Scientist: The target is an exonuclease domain-containing protein from Vibrionaceae, with this sequence: MWATLDFEASGLSDQSYPIEVGYSLPDGNGESLLINPLTASDVWQHWDDYAENEIHRISRKEIEIKGNQVVEVCQHLNAVLGKFEHVFCDSQWDLFWLGRLYHAAHMRPSFMLTEIGHWLMQENGIERSRFQLALEEQGPIKHRAMEDAKQIRLAITRLVE

The starting minibinder is: MESYFELLKALAKQYGVSVEDFAEYNGIDVDELEYELDVSGKMQLQEAIFLLYDYVDDVREKR

Predicted complex (target, then binder):
């Protein structure tokens, strides 16, 4: 039916790029993948120390060592998410980072990523503030991609199911 | 938060092109593109992003 996706990124700027992607599926399964910026065909140099220290707590050194190749990440996302009619995210920035990721891999996504606030208003007349409240009721944001994608799924489920 | 049009502009800048030239390449007025992304929803942001990449690839092939 539908899945959710979340990114962690080097920061919030027009130079930023994704460093972790995570998803949550209808069956309760999910996964996260660290993304190695050295494997991007683009130059990925931006780094926001505040984001590292206060938000995601992922070091650039860690992802240069443990991160998956950008092509492998995109191949995996296409294989898992390509069968869903909808894949939702909670921020316009996730659409930006999807674009950065797939350009760096020279690939195209086989799925459509849709920002949930836009979709809820357009399809259900549900204001974004209700989604935000439902998300906040899940507790503190973990700032790790799979866990955040699961929280997003739970919040959407409360509003539409 | 930034609008869809503003995010598309940021992405175009990252790849060294202007959103105005991209719009012209695709035969659409840039103000109409902004309206279709941000107001009417007639253009989906992901679709616009990958059309932008087609434009970027064409520009780079021609130098």
């Amino acid at each position: 039916m539908w899945a959710t996706l979340d990114f962690e990124a080097s920061g919030l700027s027009d130079q930023s790029y994704p460093i972790e992607v995570g998803y949550s599926l209808p069956d309760g399964n999910g996964e996260s993948l660290l993304i190695n910026p050295l494997t991007a065909s683009d130059v990925w140099q931006h780094w926001d120390d505040y984001a590292e220290n206060e938000i995601h707590r992922i070091s650039r050194k860690e992802i240069e060592i443990k991160g998956n190749q950008v092509v492998e990440v995109c191949q995996h996302l296409n294989a898992v998410l390509g069968k869903f009619e909808h894949v939702f995210c909670d921020s316009q920035w996730d659409l930006f980072w999807l674009g950065r990721l797939y350009h760096a891999a020279h690939m195209r996504p086989s799925f459509m990523l849709t920002e949930i606030g836009h979709w809820l208003m357009q399809e259900n007349g549900i204001e974004r503030s209700r989604f935000q409240l439902a998300l906040e009721e899940q507790g503190p944001i973990k700032h790790r991609a799979m866990e955040d994608a699961k929280q997003i799924r739970l919040a959407i489920t409360r509003l539409v199911e | 938060m930034e609008s869809y049009f503003e995010l598309l502009k940021a992405l175009a800048k990252q790849y060294g092109v202007s959103v105005e030239d991209f719009a012209e390449y695709n035969g659409i007025d840039v103000d109409e593109l902004e309206y279709e992304l941000d107001v009417s929803g007639k253009m989906q942001l992901q679709e616009a992003i990958f059309l932008l990449y087609d434009y970027v690839d064409d520009v780079r092939e021609k130098r």

All structures and binding effects here are predicted by computation, not measured.

The first trial puts isoleucine in place of Leu7, which rests against the target's Gln92 from the binder's first helix. What happens?

Colleague: It gives a predicted gain and becomes the working design. Ile7 keeps Gln92 and adds the target's Phe96, while the binder's Ser3 backbone hydrogen-bonds to Gln92. Branching closer to the backbone may fit this helical surface better.

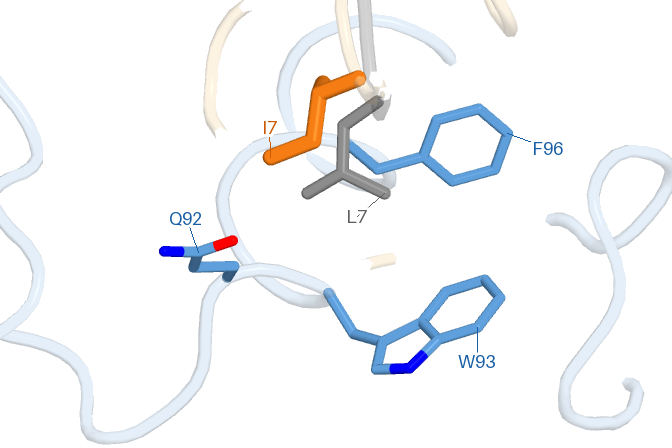
Isoleucine in place of Leu7 near the target's Gln92, Trp93 and Phe96, with the old side chain gray, the new one orange and target residues blue. Only one of the repeated predictions is pictured each time, with dashes for its possible hydrogen bonds; some don't hold up in repeat predictions, and the text doesn't count them.

Scientist: And phenylalanine in place of that Ile7, which lies against Gln92 and Phe96?

Colleague: That ranks far lower, so isoleucine stays. Phe7 touches only Gln92, and the binder's Met1 loses its target contacts. The rigid ring is probably too bulky to settle beside Phe96.

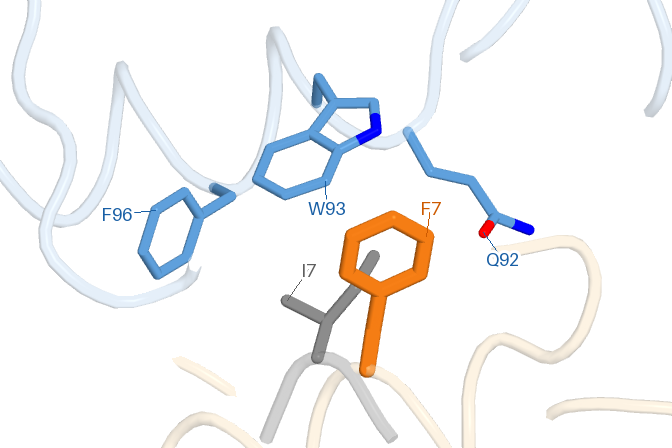
Phenylalanine in place of Ile7, with the target's Gln92, Trp93 and Phe96.

Scientist: Further along that helix, Gln14 leans on the target's Arg100. What about histidine in place of Gln14?

Colleague: It is expected to enhance affinity greatly, and it carries forward. His14 packs against the target's Asp14, Gln15 and Arg100, hydrogen-bonding to the Asp14 backbone and to the other two residues. The binder's Glu2 also engages the target's Gln92 and Trp93, though Met1 lets go. A flat ring that can both donate and accept hydrogen bonds seems well suited to this polar patch.

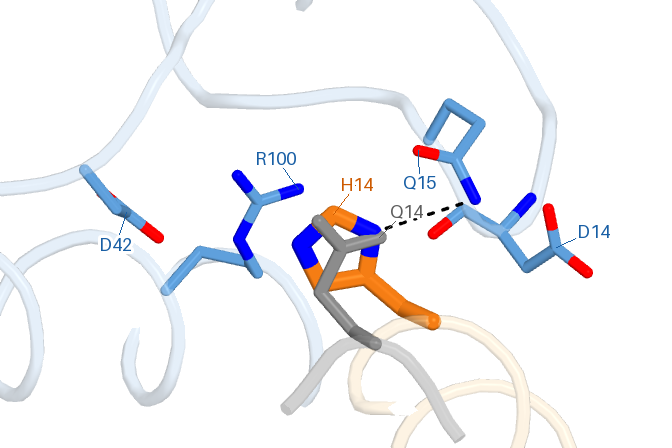
Histidine in place of Gln14, with the target's Asp14, Gln15 and Arg100.

Scientist: Next door, the binder's Lys13 makes a salt bridge with the target's Asp14. How does methionine in place of Lys13 fare?

Colleague: It underperforms in silico and is dropped. Met13 still touches Asp14, but an uncharged side chain cannot form the salt bridge, which likely explains the loss. Glu2 also loses its hydrogen bond to Trp93.

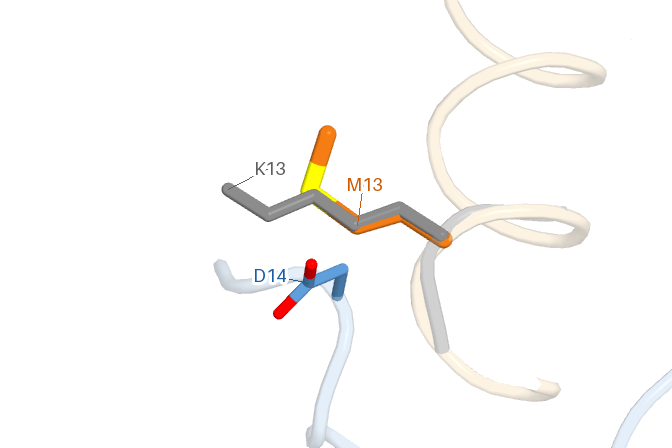
Methionine in place of Lys13, beside the target's Asp14.

Scientist: Ser40, in the binder's third helix, only grazes the target's Gln122. Suppose we have arginine in place of Ser40?

Colleague: The result is a predicted loss, so serine stays. Arg40 makes the same faint contact, and the contacts don't explain the drop.

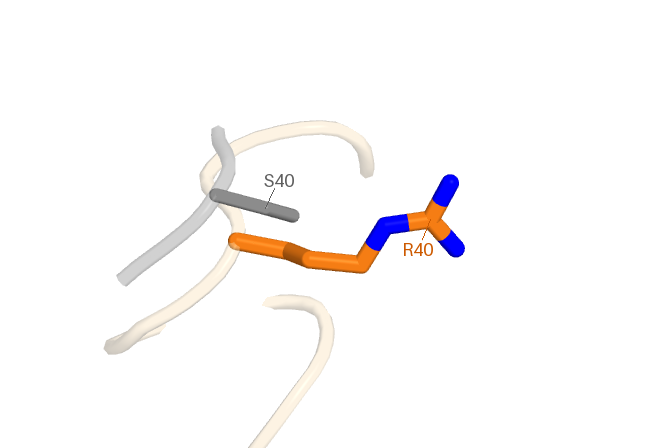
Arginine in place of Ser40, with no target residue near enough to draw.

Scientist: The next trial pairs isoleucine in place of Leu37 with serine in place of Phe50. Leu37 brushes the target's His118, while Phe50, in the binder's fourth helix, lies against the target's Tyr102, Arg108 and Pro109.

Colleague: Together they are expected to reduce affinity sharply, and neither is kept. Ile37 has no stable contact, and Ser50 offers just a hydrogen bond to Arg108. The binder's Glu2 and Ile7 also lose Trp93. Removing the ring's broad contact is a plausible cause, but the two mutations aren't separated.

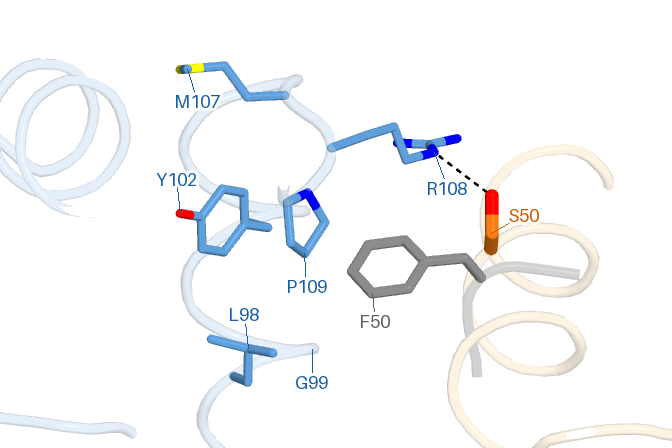
Serine in place of Phe50, with the target's Tyr102, Arg108 and Pro109.

Scientist: What about valine in place of Ile49, which sits against the target's Leu95 from that same binder helix?

Colleague: The predicted loss is large, so Ile49 remains. Val49 no longer reaches Leu95 and only skims the target's Gly99. At the binder's tip, Glu2 loses its contacts as Met1 gains some. Being one carbon shorter probably leaves a gap in the hydrophobic packing.

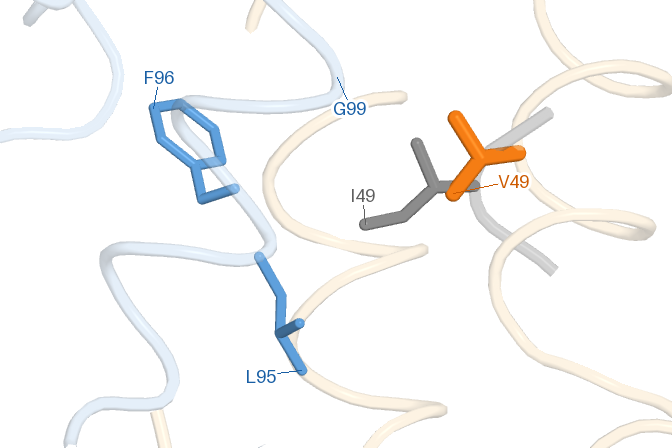
Valine in place of Ile49, with the target's Leu95, Phe96 and Gly99.

Scientist: Now take arginine in place of Tyr4, with aspartate in place of Glu47. Tyr4 contacts the target's Gln92, Glu115 and His118, and Glu47 hardly reaches its Met112.

Colleague: This pair outperforms the working design in silico and replaces it. Arg4 packs against His118 and hydrogen-bonds to it, while Asp47 stays marginal and Glu2 loses its backbone bond to Gln92. The new hydrogen bond may help, though neither mutation can be credited alone.

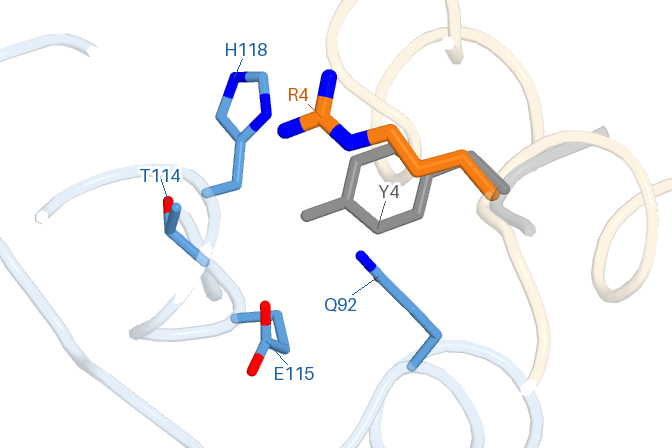
Arginine in place of Tyr4, with the target's Gln92, Glu115 and His118.

Scientist: How about arginine in place of Lys13, plus glutamate in place of Phe50? Lys13 pairs with the target's Asp14, and Phe50 covers Tyr102, Arg108 and Pro109.

Colleague: The ranking is about level, and the working design stands. Arg13 preserves the salt bridge that methionine could not make. Glu50 gives up Tyr102 and Pro109 but forms a salt bridge with Arg108. That charge pair may make up for the ring in a way serine cannot, although the mutations could also offset each other.

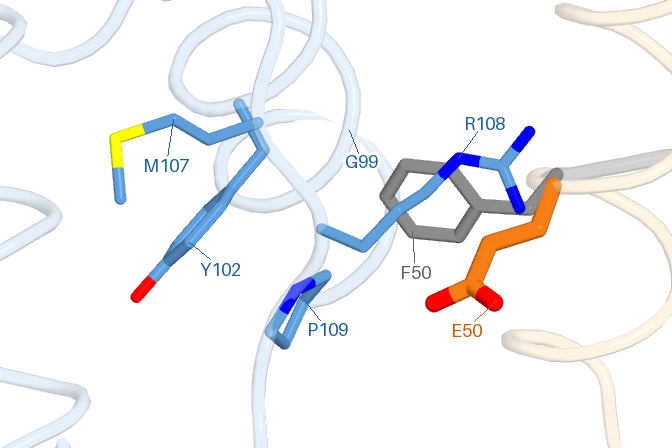
Glutamate in place of Phe50, with the target's Tyr102, Arg108 and Pro109.

Scientist: Another trial combines phenylalanine in place of Ile7, glutamine in place of Leu11 and alanine in place of Phe50. On the target, Ile7 touches Gln92, Trp93 and Phe96, Leu11 touches Phe96 and Arg100, and Phe50 has the same partners as before.

Colleague: It ranks far lower and is discarded. No binding arrangement is predicted reliably, so new contacts can't be read. Phe7 already gives a large predicted loss alone, and stripping hydrophobic surface from the other two positions may add to it.

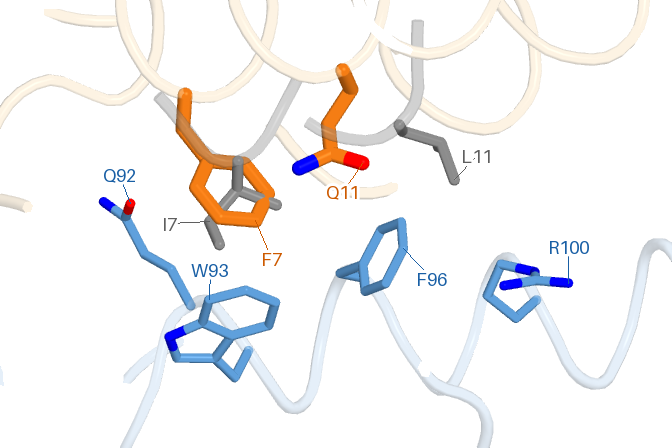
Phenylalanine in place of Ile7 and glutamine in place of Leu11, with the target's Gln92, Trp93, Phe96 and Arg100.

Scientist: Then come proline in place of Glu2, valine in place of Tyr53 and arginine in place of Lys62. Glu2, in the opening loop, now only brushes the target's Gln92 and Trp93. Tyr53 rests on the target's His103, and Lys62 has no lasting contact.

Colleague: The set is expected to enhance affinity, and all three enter the working design. Pro2 lies against Trp93, Val53 keeps His103, and Arg62 stays unengaged. The binder's Met1 also picks up the target's Ser91, Gln92 and Glu115. Proline may stiffen the loop and stack on the tryptophan ring, but its share of the gain is unknown.

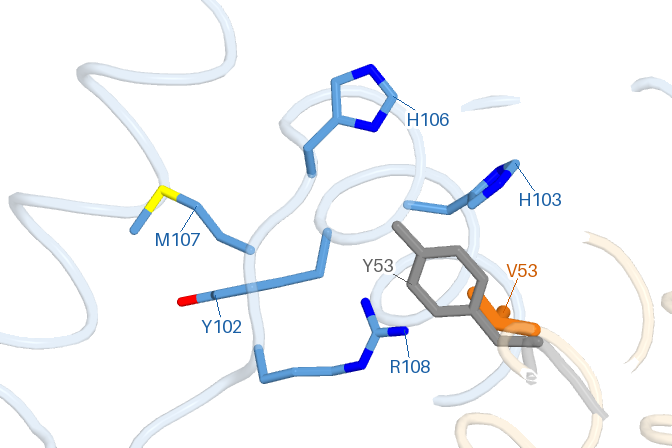
Valine in place of Tyr53, with the target's Tyr102, His103 and Arg108.

Scientist: What of tyrosine in place of Met1, with arginine in place of Ala10? Met1 spans the target's Ser91, Gln92, Glu115 and Arg128, and Ala10 touches Phe96.

Colleague: Predicted affinity is essentially unchanged, and neither is adopted. Tyr1 makes no stable contact. Arg10 lies along Trp93 and Phe96 and forms a salt bridge with the target's Asp14, where the binder's Lys13 stops packing. Gains and losses may cancel, or both positions may matter little.

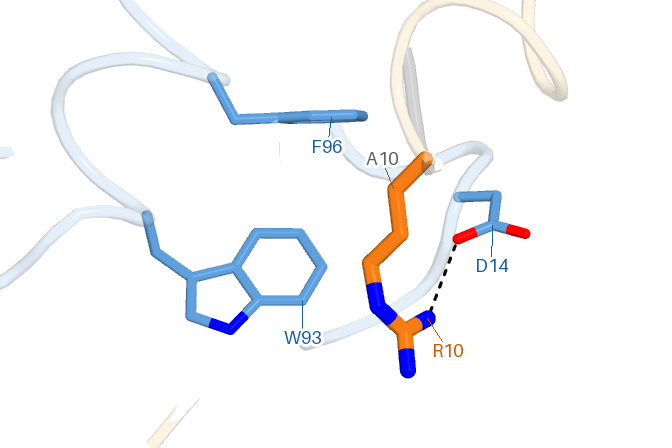
Arginine in place of Ala10, with the target's Asp14, Trp93 and Phe96.

Scientist: Consider histidine in place of Arg4 and arginine in place of Leu45. Arg4 contacts the target's Gln92 and His118, while Leu45, in the fourth helix, contacts Gln92 and Leu95.

Colleague: That combination underperforms in silico, so both are set aside. His4 retains only Gln92, and Arg45 turns to hydrogen-bond with His118. Neither Arg45 nor the binder's Ile49 packs against Leu95. Uncovering that leucine may be the cost, echoing the valine trial at position 49, though His4 could contribute.

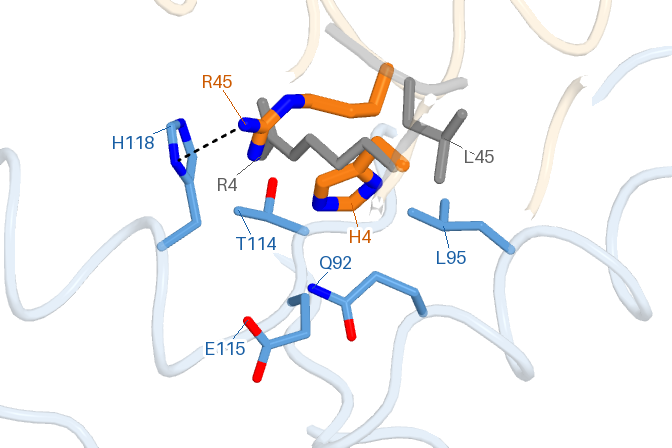
Histidine in place of Arg4 and arginine in place of Leu45, with the target's Gln92, Leu95 and His118.

Scientist: And glycine in place of Ala10, whose methyl group meets Phe96?

Colleague: It ranks about the same, and alanine stays. Gly10 just skims the target's Asp14 and Phe96, and the binder's His14 stops packing against Asp14. Together with the arginine result, this suggests a tolerant position.

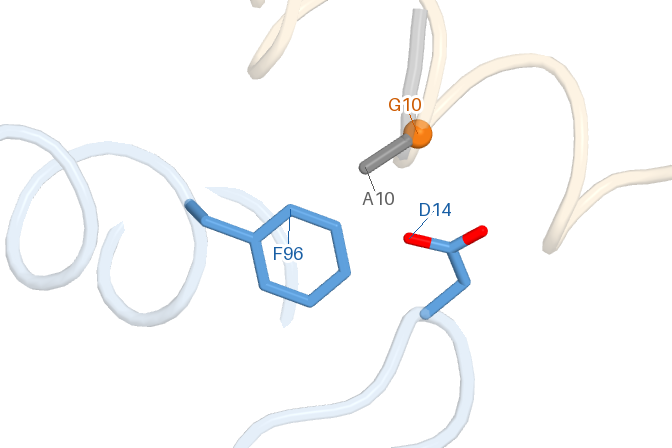
Glycine in place of Ala10, with the target's Asp14 and Phe96.

Scientist: Late in the binder's fourth helix, Arg60 scarcely touches the target's His103. What does histidine in place of Arg60 do?

Colleague: There is no clear predicted gain or loss, so Arg60 is retained. His60 has no lasting contact, and the faint one it replaces probably contributed little.

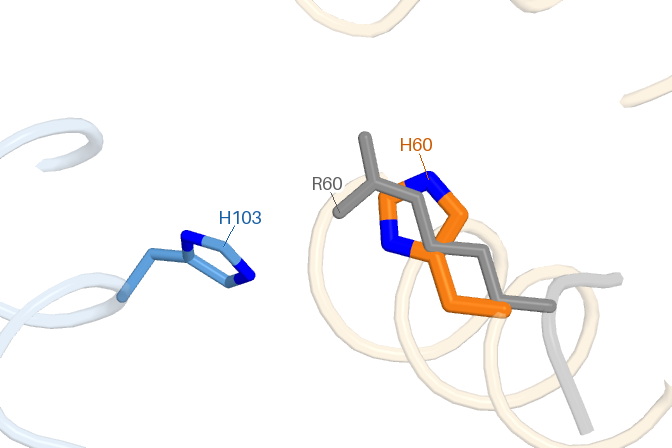
Histidine in place of Arg60, near the target's His103.

Scientist: What about valine in place of Ile7, which meets Gln92, Trp93 and Phe96?

Colleague: It performs comparably in silico, and the working design keeps isoleucine. Val7 holds Gln92 and Phe96 but not Trp93, and the binder's Arg4 slips off Gln92. Valine shares isoleucine's branching next to the backbone, so that shape may matter more here than length.

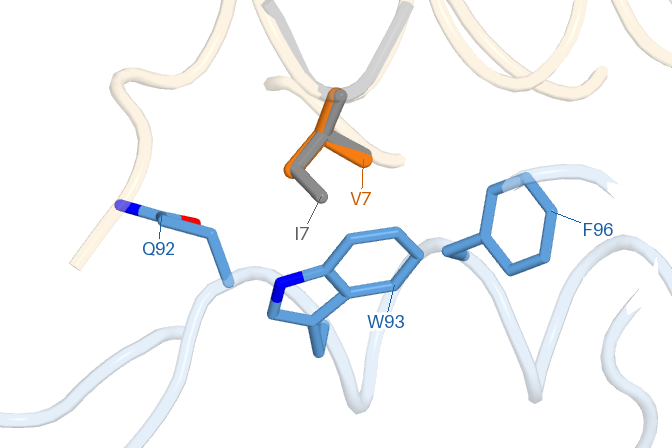
Valine in place of Ile7, with the target's Gln92, Trp93 and Phe96.

Scientist: Now phenylalanine in place of Leu45, with leucine in place of Asp57. Leu45 lies against Gln92 and Leu95, and Asp57 hydrogen-bonds to the target's His103.

Colleague: They bring a large predicted loss and are dropped. Phe45 hardly touches Leu95, Leu57 meets His103 without a hydrogen bond, and Met1 loses Ser91, Gln92 and Glu115. A poorly fitting ring, the missing bond or both could be responsible.

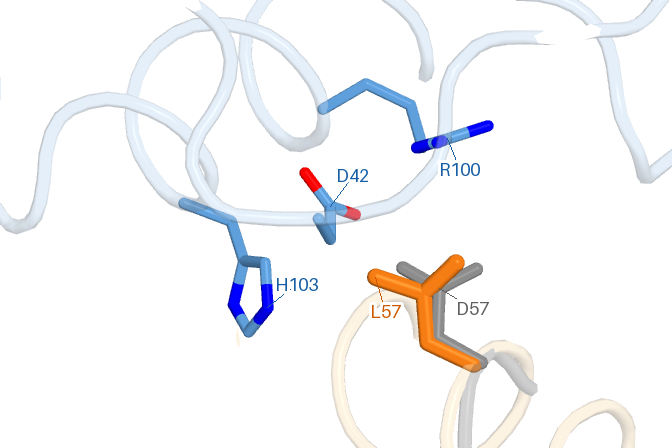
Leucine in place of Asp57, with the target's Asp42, Arg100 and His103, and the old binder overlaid on the new pose.

Scientist: How does a trial with glutamine in place of Leu45, glutamate in place of Gln46 and glutamine in place of Asp57 fare? Leu45 and Asp57 have the partners just described. Gln46 lies against the target's Leu98 and Met112 and hydrogen-bonds to the backbone of its Phe111 and Leu113.

Colleague: It ranks far lower, with no trustworthy predicted pose, and is not kept. Glutamate cannot donate hydrogen bonds as glutamine's amide does, and Gln45 would put a polar group beside Leu95. Both are plausible causes, but none of these mutations is isolated.

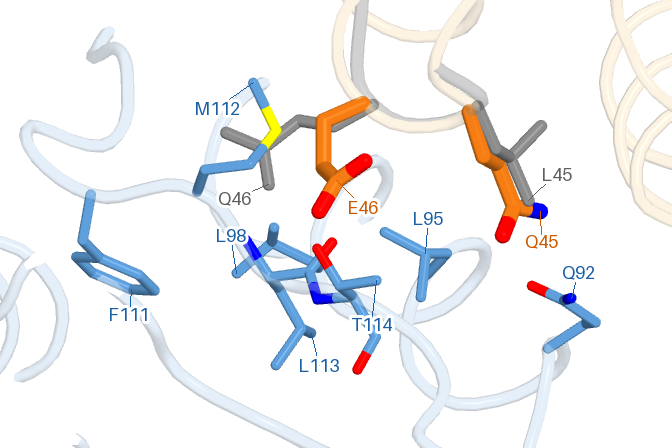
Glutamate in place of Gln46 and glutamine in place of Leu45, overlaid on the earlier design's pose, with the target's Leu95, Phe111, Met112 and Leu113.

Scientist: Which design is best overall?

Colleague: The working design carrying Pro2, Arg4, Ile7, His14, Asp47, Val53 and Arg62. It ranks far higher than the start, with a confidently predicted interface. Its sequence is: MPSRFEILKALAKHYGVSVEDFAEYNGIDVDELEYELDVSGKMQLQDAIFLLVDYVDDVRERR

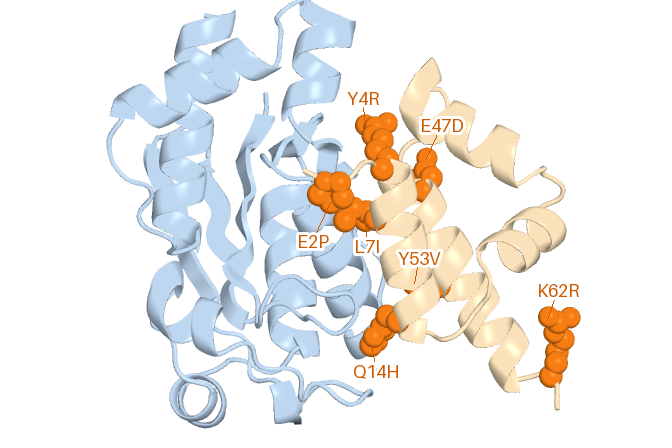
The final complex, with the target pale blue, the binder pale orange and side chains that differ from the start as orange spheres.

Scientist: So what does this target want from a binder?

Colleague: The predictions favor hydrophobic side chains of the right size, with polar partners around them. On the binder's first helix, that means isoleucine or valine at 7, with Leu11 alongside, against the target's Phe96. Histidine at 14 suits the target's Asp14, Gln15 and Arg100, and a positive charge at 13 pairs with Asp14.

On the fourth helix, they favor Leu45 and Ile49 over the target's Leu95, and phenylalanine, or possibly glutamate, at 50 facing Arg108. The binder's Gln46 bonds to a target strand, Asp54 pairs with Arg108, and Asp57 bonds to His103. These look worth keeping, though none is changed alone. Pro2 and Arg4 are likewise supported only in combination, while positions 10 and 60 appear tolerant.

The predictions disfavor a bulky ring at 7, an uncharged methionine at 13, arginine at 40 and a shorter side chain at 49. Less certainly, they also argue against replacing Leu45 or putting a small residue at 50.